# Mutating a minibinder against Nup98

The target is the peptidase S59 domain of rat nuclear pore complex protein Nup98-Nup96.

Target sequence: KVGYYTIPSMDDLAKITNEKGECIVSDFTIGRKGYGSIYFEGDVNLTNLNLDDIVHIRRKEVIVYVDDNQKPPVGEGLNRKAEVTLDGVWPTDKTSRCLIKSPDRLADINYEGRLEAVSRKQGAQFKEYRPETGSWVFKVSHF

Starting binder sequence: SMKVQLVQETRKSSIFQVDYGDAVIIAAYYKISEGIEVAGKENITKEQVERIREELRQALKREYRRRAAQ

Structure prediction before any mutation:
Amino acid sequence: KVGYYTIPSMDDLAKITNEKGECIVSDFTIGRKGYGSIYFEGDVNLTNLNLDDIVHIRRKEVIVYVDDNQKPPVGEGLNRKAEVTLDGVWPTDKTSRCLIKSPDRLADINYEGRLEAVSRKQGAQFKEYRPETGSWVFKVSHF
Amino acid sequence: SMKVQLVQETRKSSIFQVDYGDAVIIAAYYKISEGIEVAGKENITKEQVERIREELRQALKREYRRRAAQ
Repeated sequence: KVGYYTIPSMDDLAKITNEKGECIVSDFTIGRKGYGSIYFEGDVNLTNLNLDDIVHIRRKEVIVYVDDNQKPPVGEGLNRKAEVTLDGVWPTDKTSRCLIKSPDRLADINYEGRLEAVSRKQGAQFKEYRPETGSWVFKVSHF
Repeated sequence: SMKVQLVQETRKSSIFQVDYGDAVIIAAYYKISEGIEVAGKENITKEQVERIREELRQALKREYRRRAAQ
């Protein structure tokens, strides 16, 4: 898919794949340039996973497993503990219809606090907001 | 001119977006080996890899200084 990437790269993942077709990767990251990334700490079993079908990263949104019928038990595949970063997340000034990117203005409206509240409402653990890139970082126990 | 932005911090690496000429490259800088991994297949020379590595090393230093100032 356009703009998506993995670390380790897809070529390196092929090198890790054993004779039985098993692919177990340490500290796997999948992302979309300009939108965000998902970091999976520890060993991740990627065997037979179609990453293009499973992972979708959009502005202010991440979807891992589109259909609940495709979602494995917690702890398997990509339905597990992860750290999500969503980039380009800035509020819009309703009057001017421009994005509010100034760190001082973001602090004045407590935008980080708003993102923490949104994270908590969705069952995630807020970690960080980096206003320079609009990066909203939170942890999930599963998807 | 080369611009770098931190994308993701992991236990073993710091992943950056690198604007290099007309290309947008994703590269991981591995903290222990100090090697880099460029996402996808790029036609990149050893000289270009070393230039990227040094820029990521400097970018990581800037990030650590930024965190220390908070």

All structures and outcomes here come from computational prediction; none is measured in an experiment.

## Glutamine 8 to histidine

Q: Which binds more strongly, the glutamine 8 to histidine mutant or the starting binder, our initial reference?

A: The reference, by a wide predicted margin. Gln8, on the binder's first strand, hydrogen-bonds to target Ser37 and Thr85 and rests against Tyr39. The mutant cannot be placed reliably, perhaps because a rigid ring cannot reproduce those bonds.

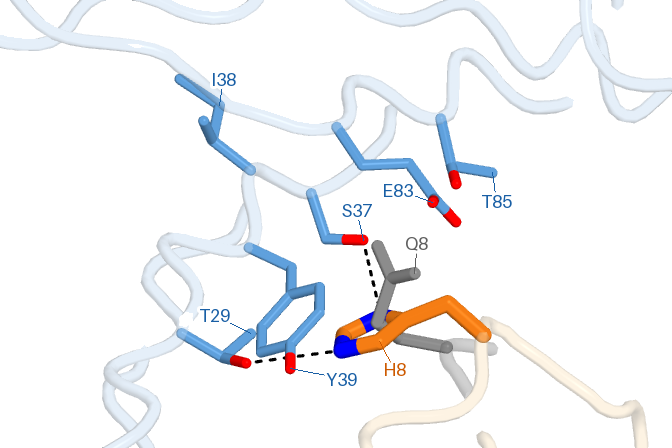
Glutamine 8 to histidine, with the old side chain gray, the new one orange, and target residues including Ser37, Tyr39 and Thr85 blue. Here and below, any dashes link polar atoms that lie close in one sampled model; a bond that most other predictions lack is treated as absent in the text.

## Arginine 11 to serine

Q: How does the arginine 11 to serine mutant stack up against the reference?

A: Roughly level in predicted binding, so the reference stays. This binder loop residue trades a salt bridge with target Glu41 for a hydrogen bond to Asp27, keeping its backbone bond to Tyr39. Binder Lys12 also gains a salt bridge to Asp27, so gains may offset losses.

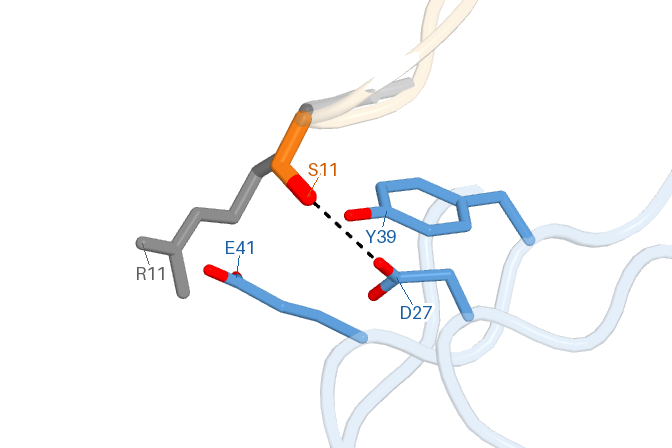
Arginine 11 to serine, with target Asp27, Tyr39 and Glu41.

## Lysine 12 to arginine

Q: Where does the lysine 12 to arginine mutant stand relative to the reference?

A: Level with it in the prediction, and not adopted. Binder Lys12 hydrogen-bonds to target Ser26 and touches Asp27. Arginine bonds to the Ser26 backbone and forms a salt bridge with Asp27, suggesting that either positive side chain serves this loop.

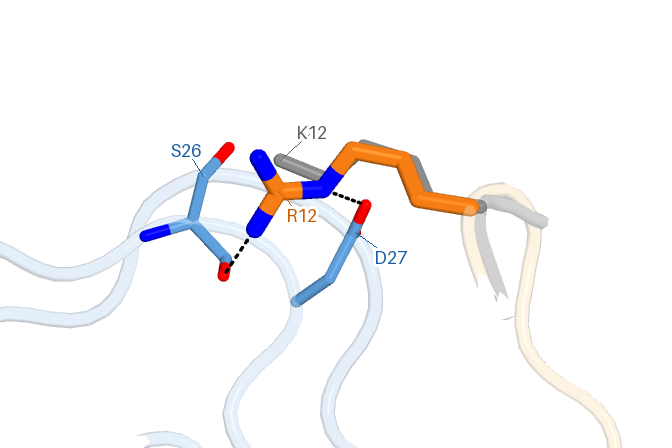
Lysine 12 to arginine, with target Ser26 and Asp27.

## Valine 7 to isoleucine

Q: Which binds more strongly, the valine 7 to isoleucine mutant or the reference?

A: The reference is predicted to, and it stays. On the binder's first strand, Val7 only grazes target Tyr5, Ser37, Thr85 and Arg130. The larger isoleucine does likewise and also brushes Asp87. These contacts do not clearly explain the loss.

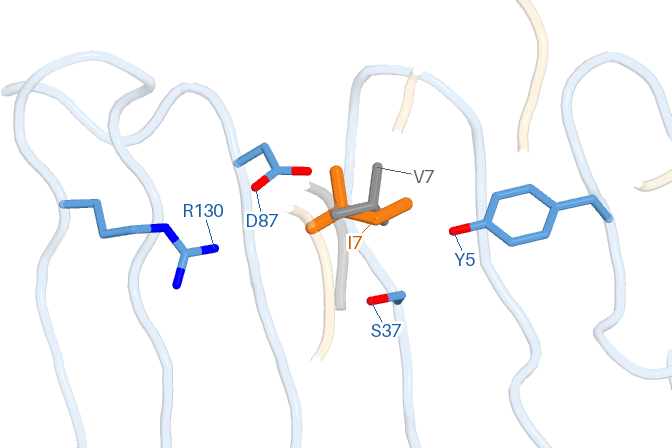
Valine 7 to isoleucine, with target Tyr5, Ser37, Asp87 and Arg130.

## Leucine 6 to phenylalanine and glutamine 8 to arginine

Q: How does a mutant combining leucine 6 to phenylalanine with glutamine 8 to arginine compare?

A: Slightly ahead in predicted binding, and it becomes the reference. Binder Phe6 lies against target Arg130, which leucine hardly reaches. Binder Arg8 keeps glutamine's partners, adding hydrogen bonds to the backbones of target Ser37 and Glu83 and a salt bridge with Glu83. This comparison cannot divide the credit between the mutations.

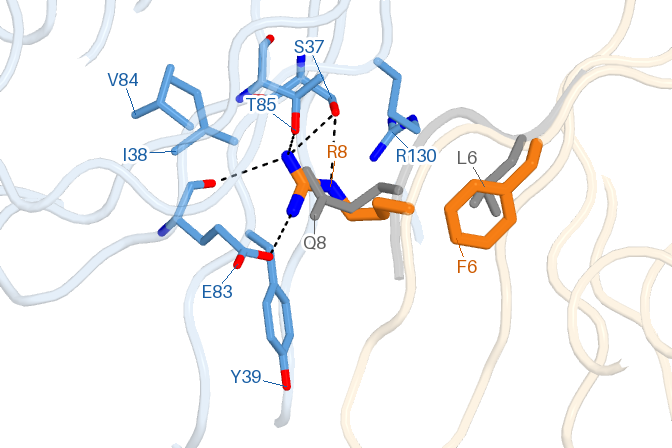
Leucine 6 to phenylalanine and glutamine 8 to arginine, with target Ser37, Glu83, Thr85 and Arg130.

## Arginine 11 to tyrosine

Q: Where does the arginine 11 to tyrosine mutant stand?

A: Far behind the reference in the prediction. Binder Arg11 now forms salt bridges with target Asp27 and Glu41, whereas the mutant has no dependable docking. Since serine is tolerated in the earlier background, the bulky ring seems a likelier cause than lost charge alone.

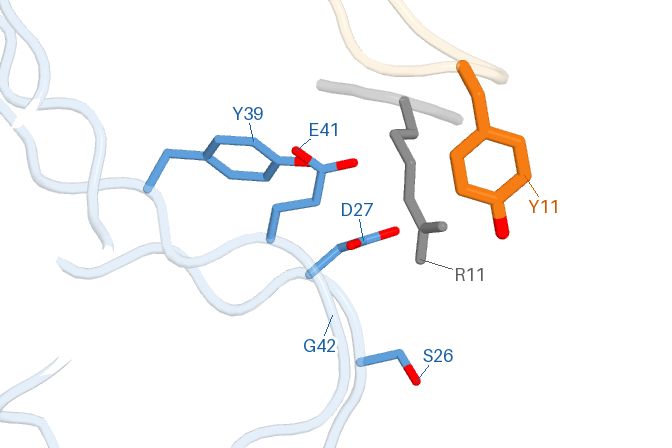
Arginine 11 to tyrosine, with target Asp27, Tyr39 and Glu41.

## Arginine 8 to threonine

Q: Rank arginine 8 to threonine against the reference: which binds more strongly?

A: The reference is predicted to be far stronger. Binder Arg8 links target Ser37, Glu83 and Thr85, and with threonine the binder's placement becomes uncertain. Although polar, threonine is probably too short to span these partners.

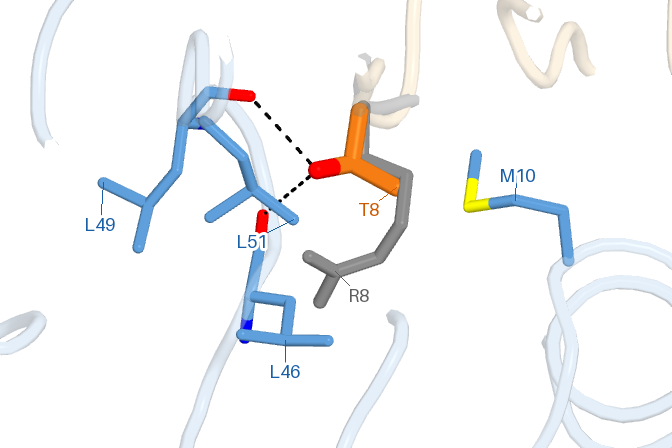
Arginine 8 to threonine, with the old binder laid onto the new pose near target Met10, Leu46, Leu49 and Leu51.

## Glycine 40 to tryptophan

Q: How does the glycine 40 to tryptophan mutant stack up?

A: Far ahead in predicted binding, making it the new reference. Gly40, on the binder's fourth strand, scarcely meets target Lys33. Tryptophan covers target Gly3, Tyr5 and Lys33, plausibly burying surface that glycine leaves open. Lys33 also exchanges a backbone hydrogen bond with binder Val24 for a salt bridge with binder Glu42.

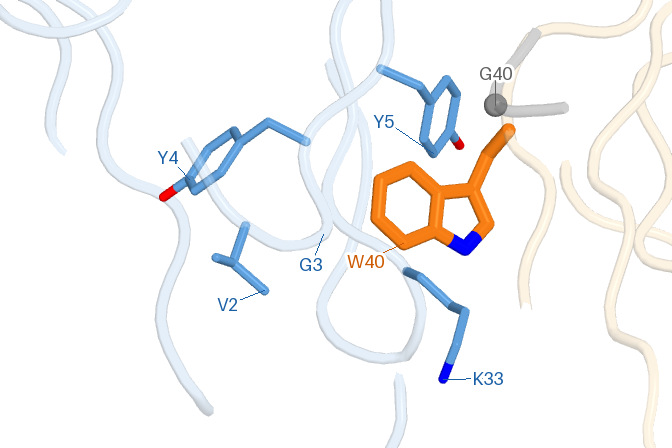
Glycine 40 to tryptophan, with target Gly3, Tyr5 and Lys33.

## Isoleucine 26 to arginine

Q: Where does the isoleucine 26 to arginine mutant stand?

A: Far behind the reference, as modelled. Ile26, on the binder's third strand, nestles against target Tyr5 and Lys33, and the mutant finds no convincing fit. Arginine likely spoils nonpolar packing while bringing positive charge near the lysine.

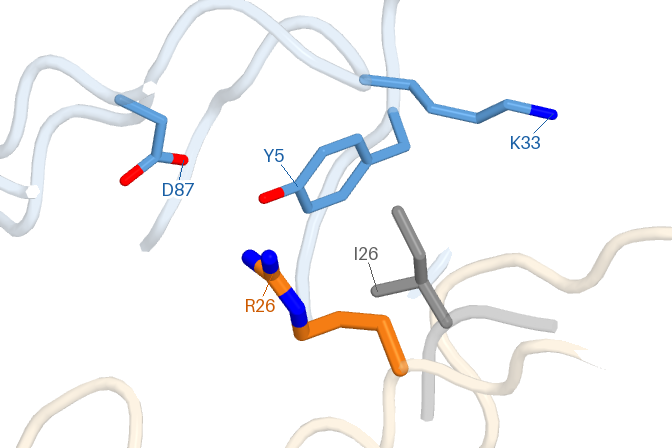
Isoleucine 26 to arginine, with target Tyr5, Lys33 and Asp87.

## Arginine 8 to phenylalanine

Q: Which binds more strongly, the arginine 8 to phenylalanine mutant or the reference?

A: The reference, by a large computed margin. Phenylalanine touches target Thr29 and Ser37 but cannot supply arginine's hydrogen bonds to Ser37, Glu83 and Thr85. Binder Ile15 also loses contact with target Thr29. Bulk alone apparently does not satisfy this polar site.

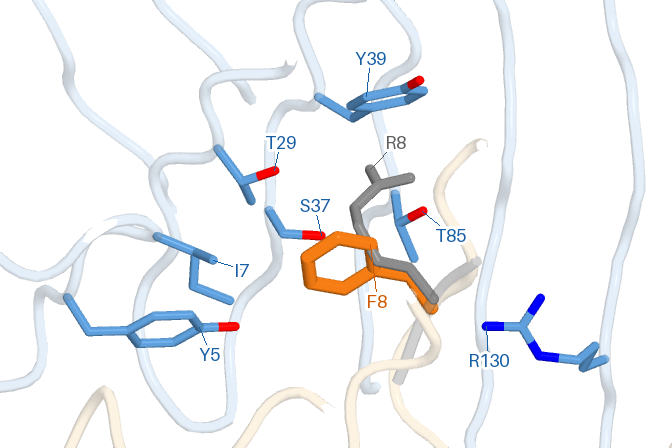
Arginine 8 to phenylalanine, with target Thr29, Ser37, Tyr39 and Thr85.

## Tryptophan 40 to tyrosine

Q: How does the tryptophan 40 to tyrosine mutant compare with the reference?

A: Ahead in predicted binding, so it takes over as the reference. Both rings sit against target Gly3, Tyr5 and Lys33. The smaller one may fit more comfortably, though the unchanged partners leave the reason open.

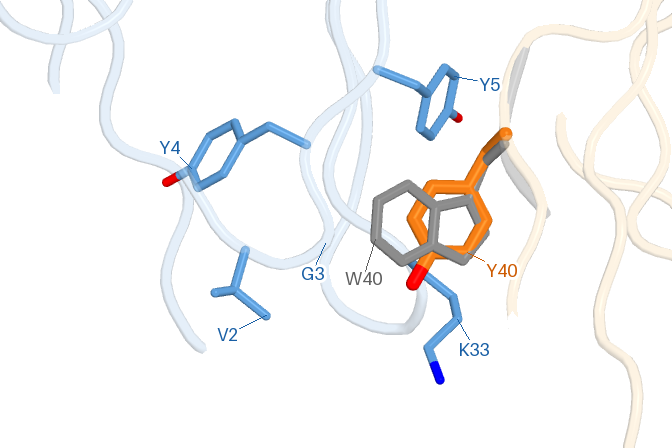
Tryptophan 40 to tyrosine, with target Gly3, Tyr5 and Lys33.

## Phenylalanine 6 to glutamate

Q: Where does the phenylalanine 6 to glutamate mutant stand?

A: Behind the reference in the prediction. Glutamate keeps the contact with target Arg130 and adds a salt bridge to it, while binder Gln5 loses touch with target Thr133. The charge pair may not repay the cost of shedding water and giving up the ring.

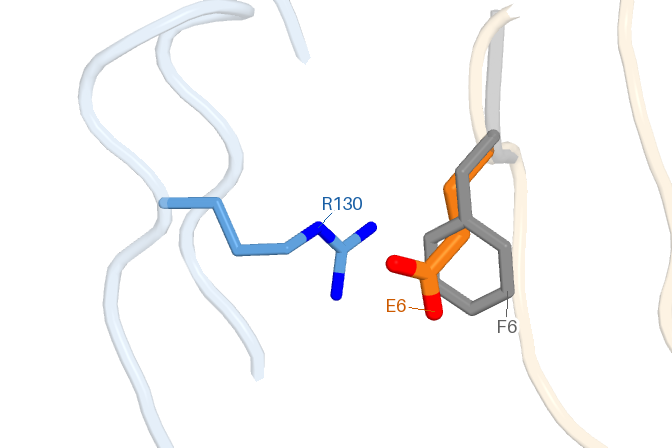
Phenylalanine 6 to glutamate, with target Arg130.

## Threonine 10 to phenylalanine and glutamate 37 to glutamine

Q: Which binds more strongly, the reference or a mutant with both threonine 10 to phenylalanine and glutamate 37 to glutamine?

A: The reference is expected to be far stronger. Binder Thr10 leans on target Tyr39, while binder Glu37 hydrogen-bonds to the backbone of target Ser9, near the like-charged Asp12. Glutamine should ease that repulsion, yet the mutant has no trustworthy placement. Either mutation, or both, could be responsible.

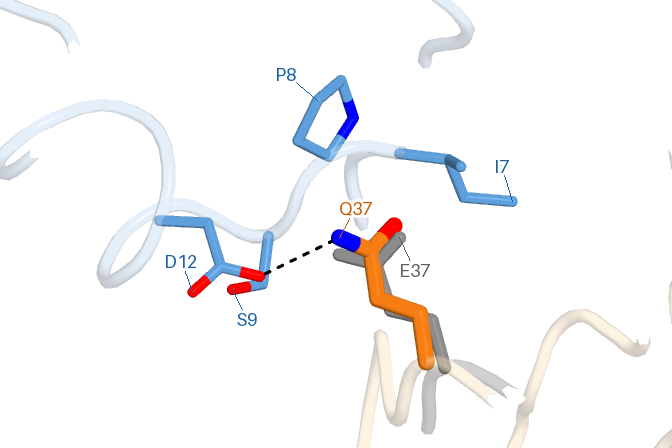
Glutamate 37 to glutamine, with target Ile7, Pro8, Ser9 and Asp12.

## Arginine 8 to isoleucine and tyrosine 40 to tryptophan

Q: How does arginine 8 to isoleucine, together with tyrosine 40 to tryptophan, stack up?

A: Far behind the reference in predicted binding. The binder docks differently, with its Ile8 against target Leu46 and Leu51 and its Trp40 around target Lys15 and Thr17. Losing arginine's polar network is a plausible cause, given the other position 8 mutants, but isoleucine is not tested alone.

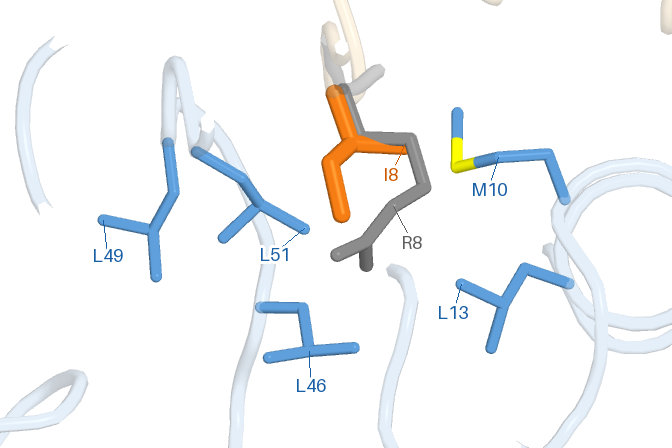
Arginine 8 to isoleucine, with the old binder laid onto the new pose near target Leu46, Leu49 and Leu51.

## Arginine 8 to glutamine

Q: Where does the arginine 8 to glutamine mutant stand?

A: Behind the reference, as computed, so arginine stays. Glutamine hydrogen-bonds to target Ser37, Glu83 and Thr85 but lacks arginine's backbone bonds and its salt bridge with Glu83. This reversal isolates position 8 and suggests that arginine's reach and charge help.

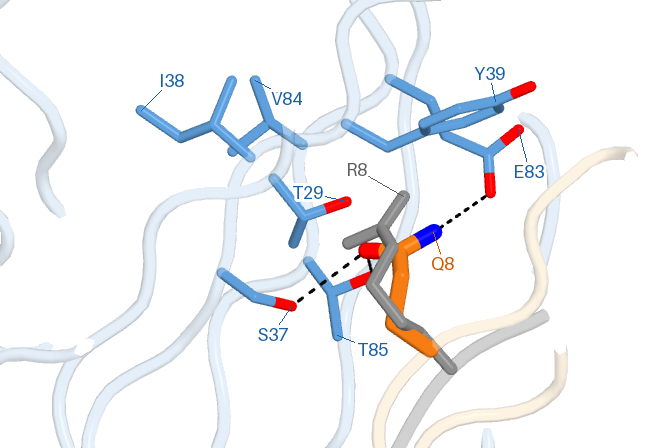
Arginine 8 to glutamine, with target Ser37, Tyr39, Glu83 and Thr85.

## The best design and what this target wants

The best design carries leucine 6 to phenylalanine, glutamine 8 to arginine and glycine 40 to tyrosine. It is predicted to bind far better than the start, with a confidently modelled interface.

Final sequence: SMKVQFVRETRKSSIFQVDYGDAVIIAAYYKISEGIEVAYKENITKEQVERIREELRQALKREYRRRAAQ

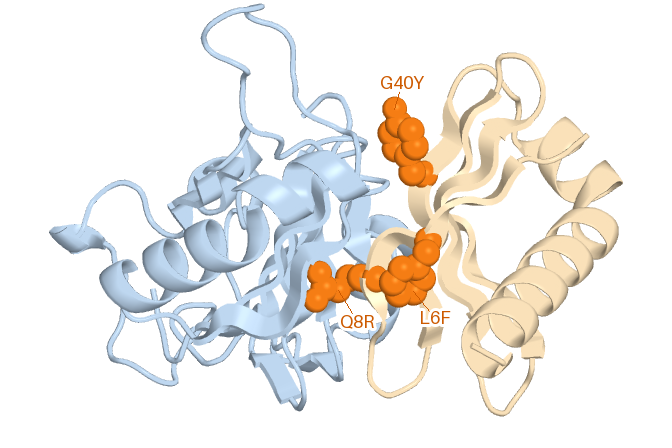
The final complex, with the target pale blue, the binder pale orange and side chains that differ from the start as orange spheres.

The predictions favor a long hydrogen-bond donor at binder position 8, facing target Ser37, Glu83 and Thr85: arginine first, then glutamine. At position 40 they favor an aromatic ring over target Gly3, Tyr5 and Lys33, with tyrosine ahead of tryptophan. They also favor keeping nonpolar Ile26 against target Tyr5, phenylalanine over glutamate at position 6, and valine over isoleucine at position 7.

The binder's loop appears more forgiving, accepting serine at position 11 or arginine at position 12. The changes to avoid most, on these predictions, are short or ring-shaped side chains at position 8, tyrosine at position 11 and arginine at position 26.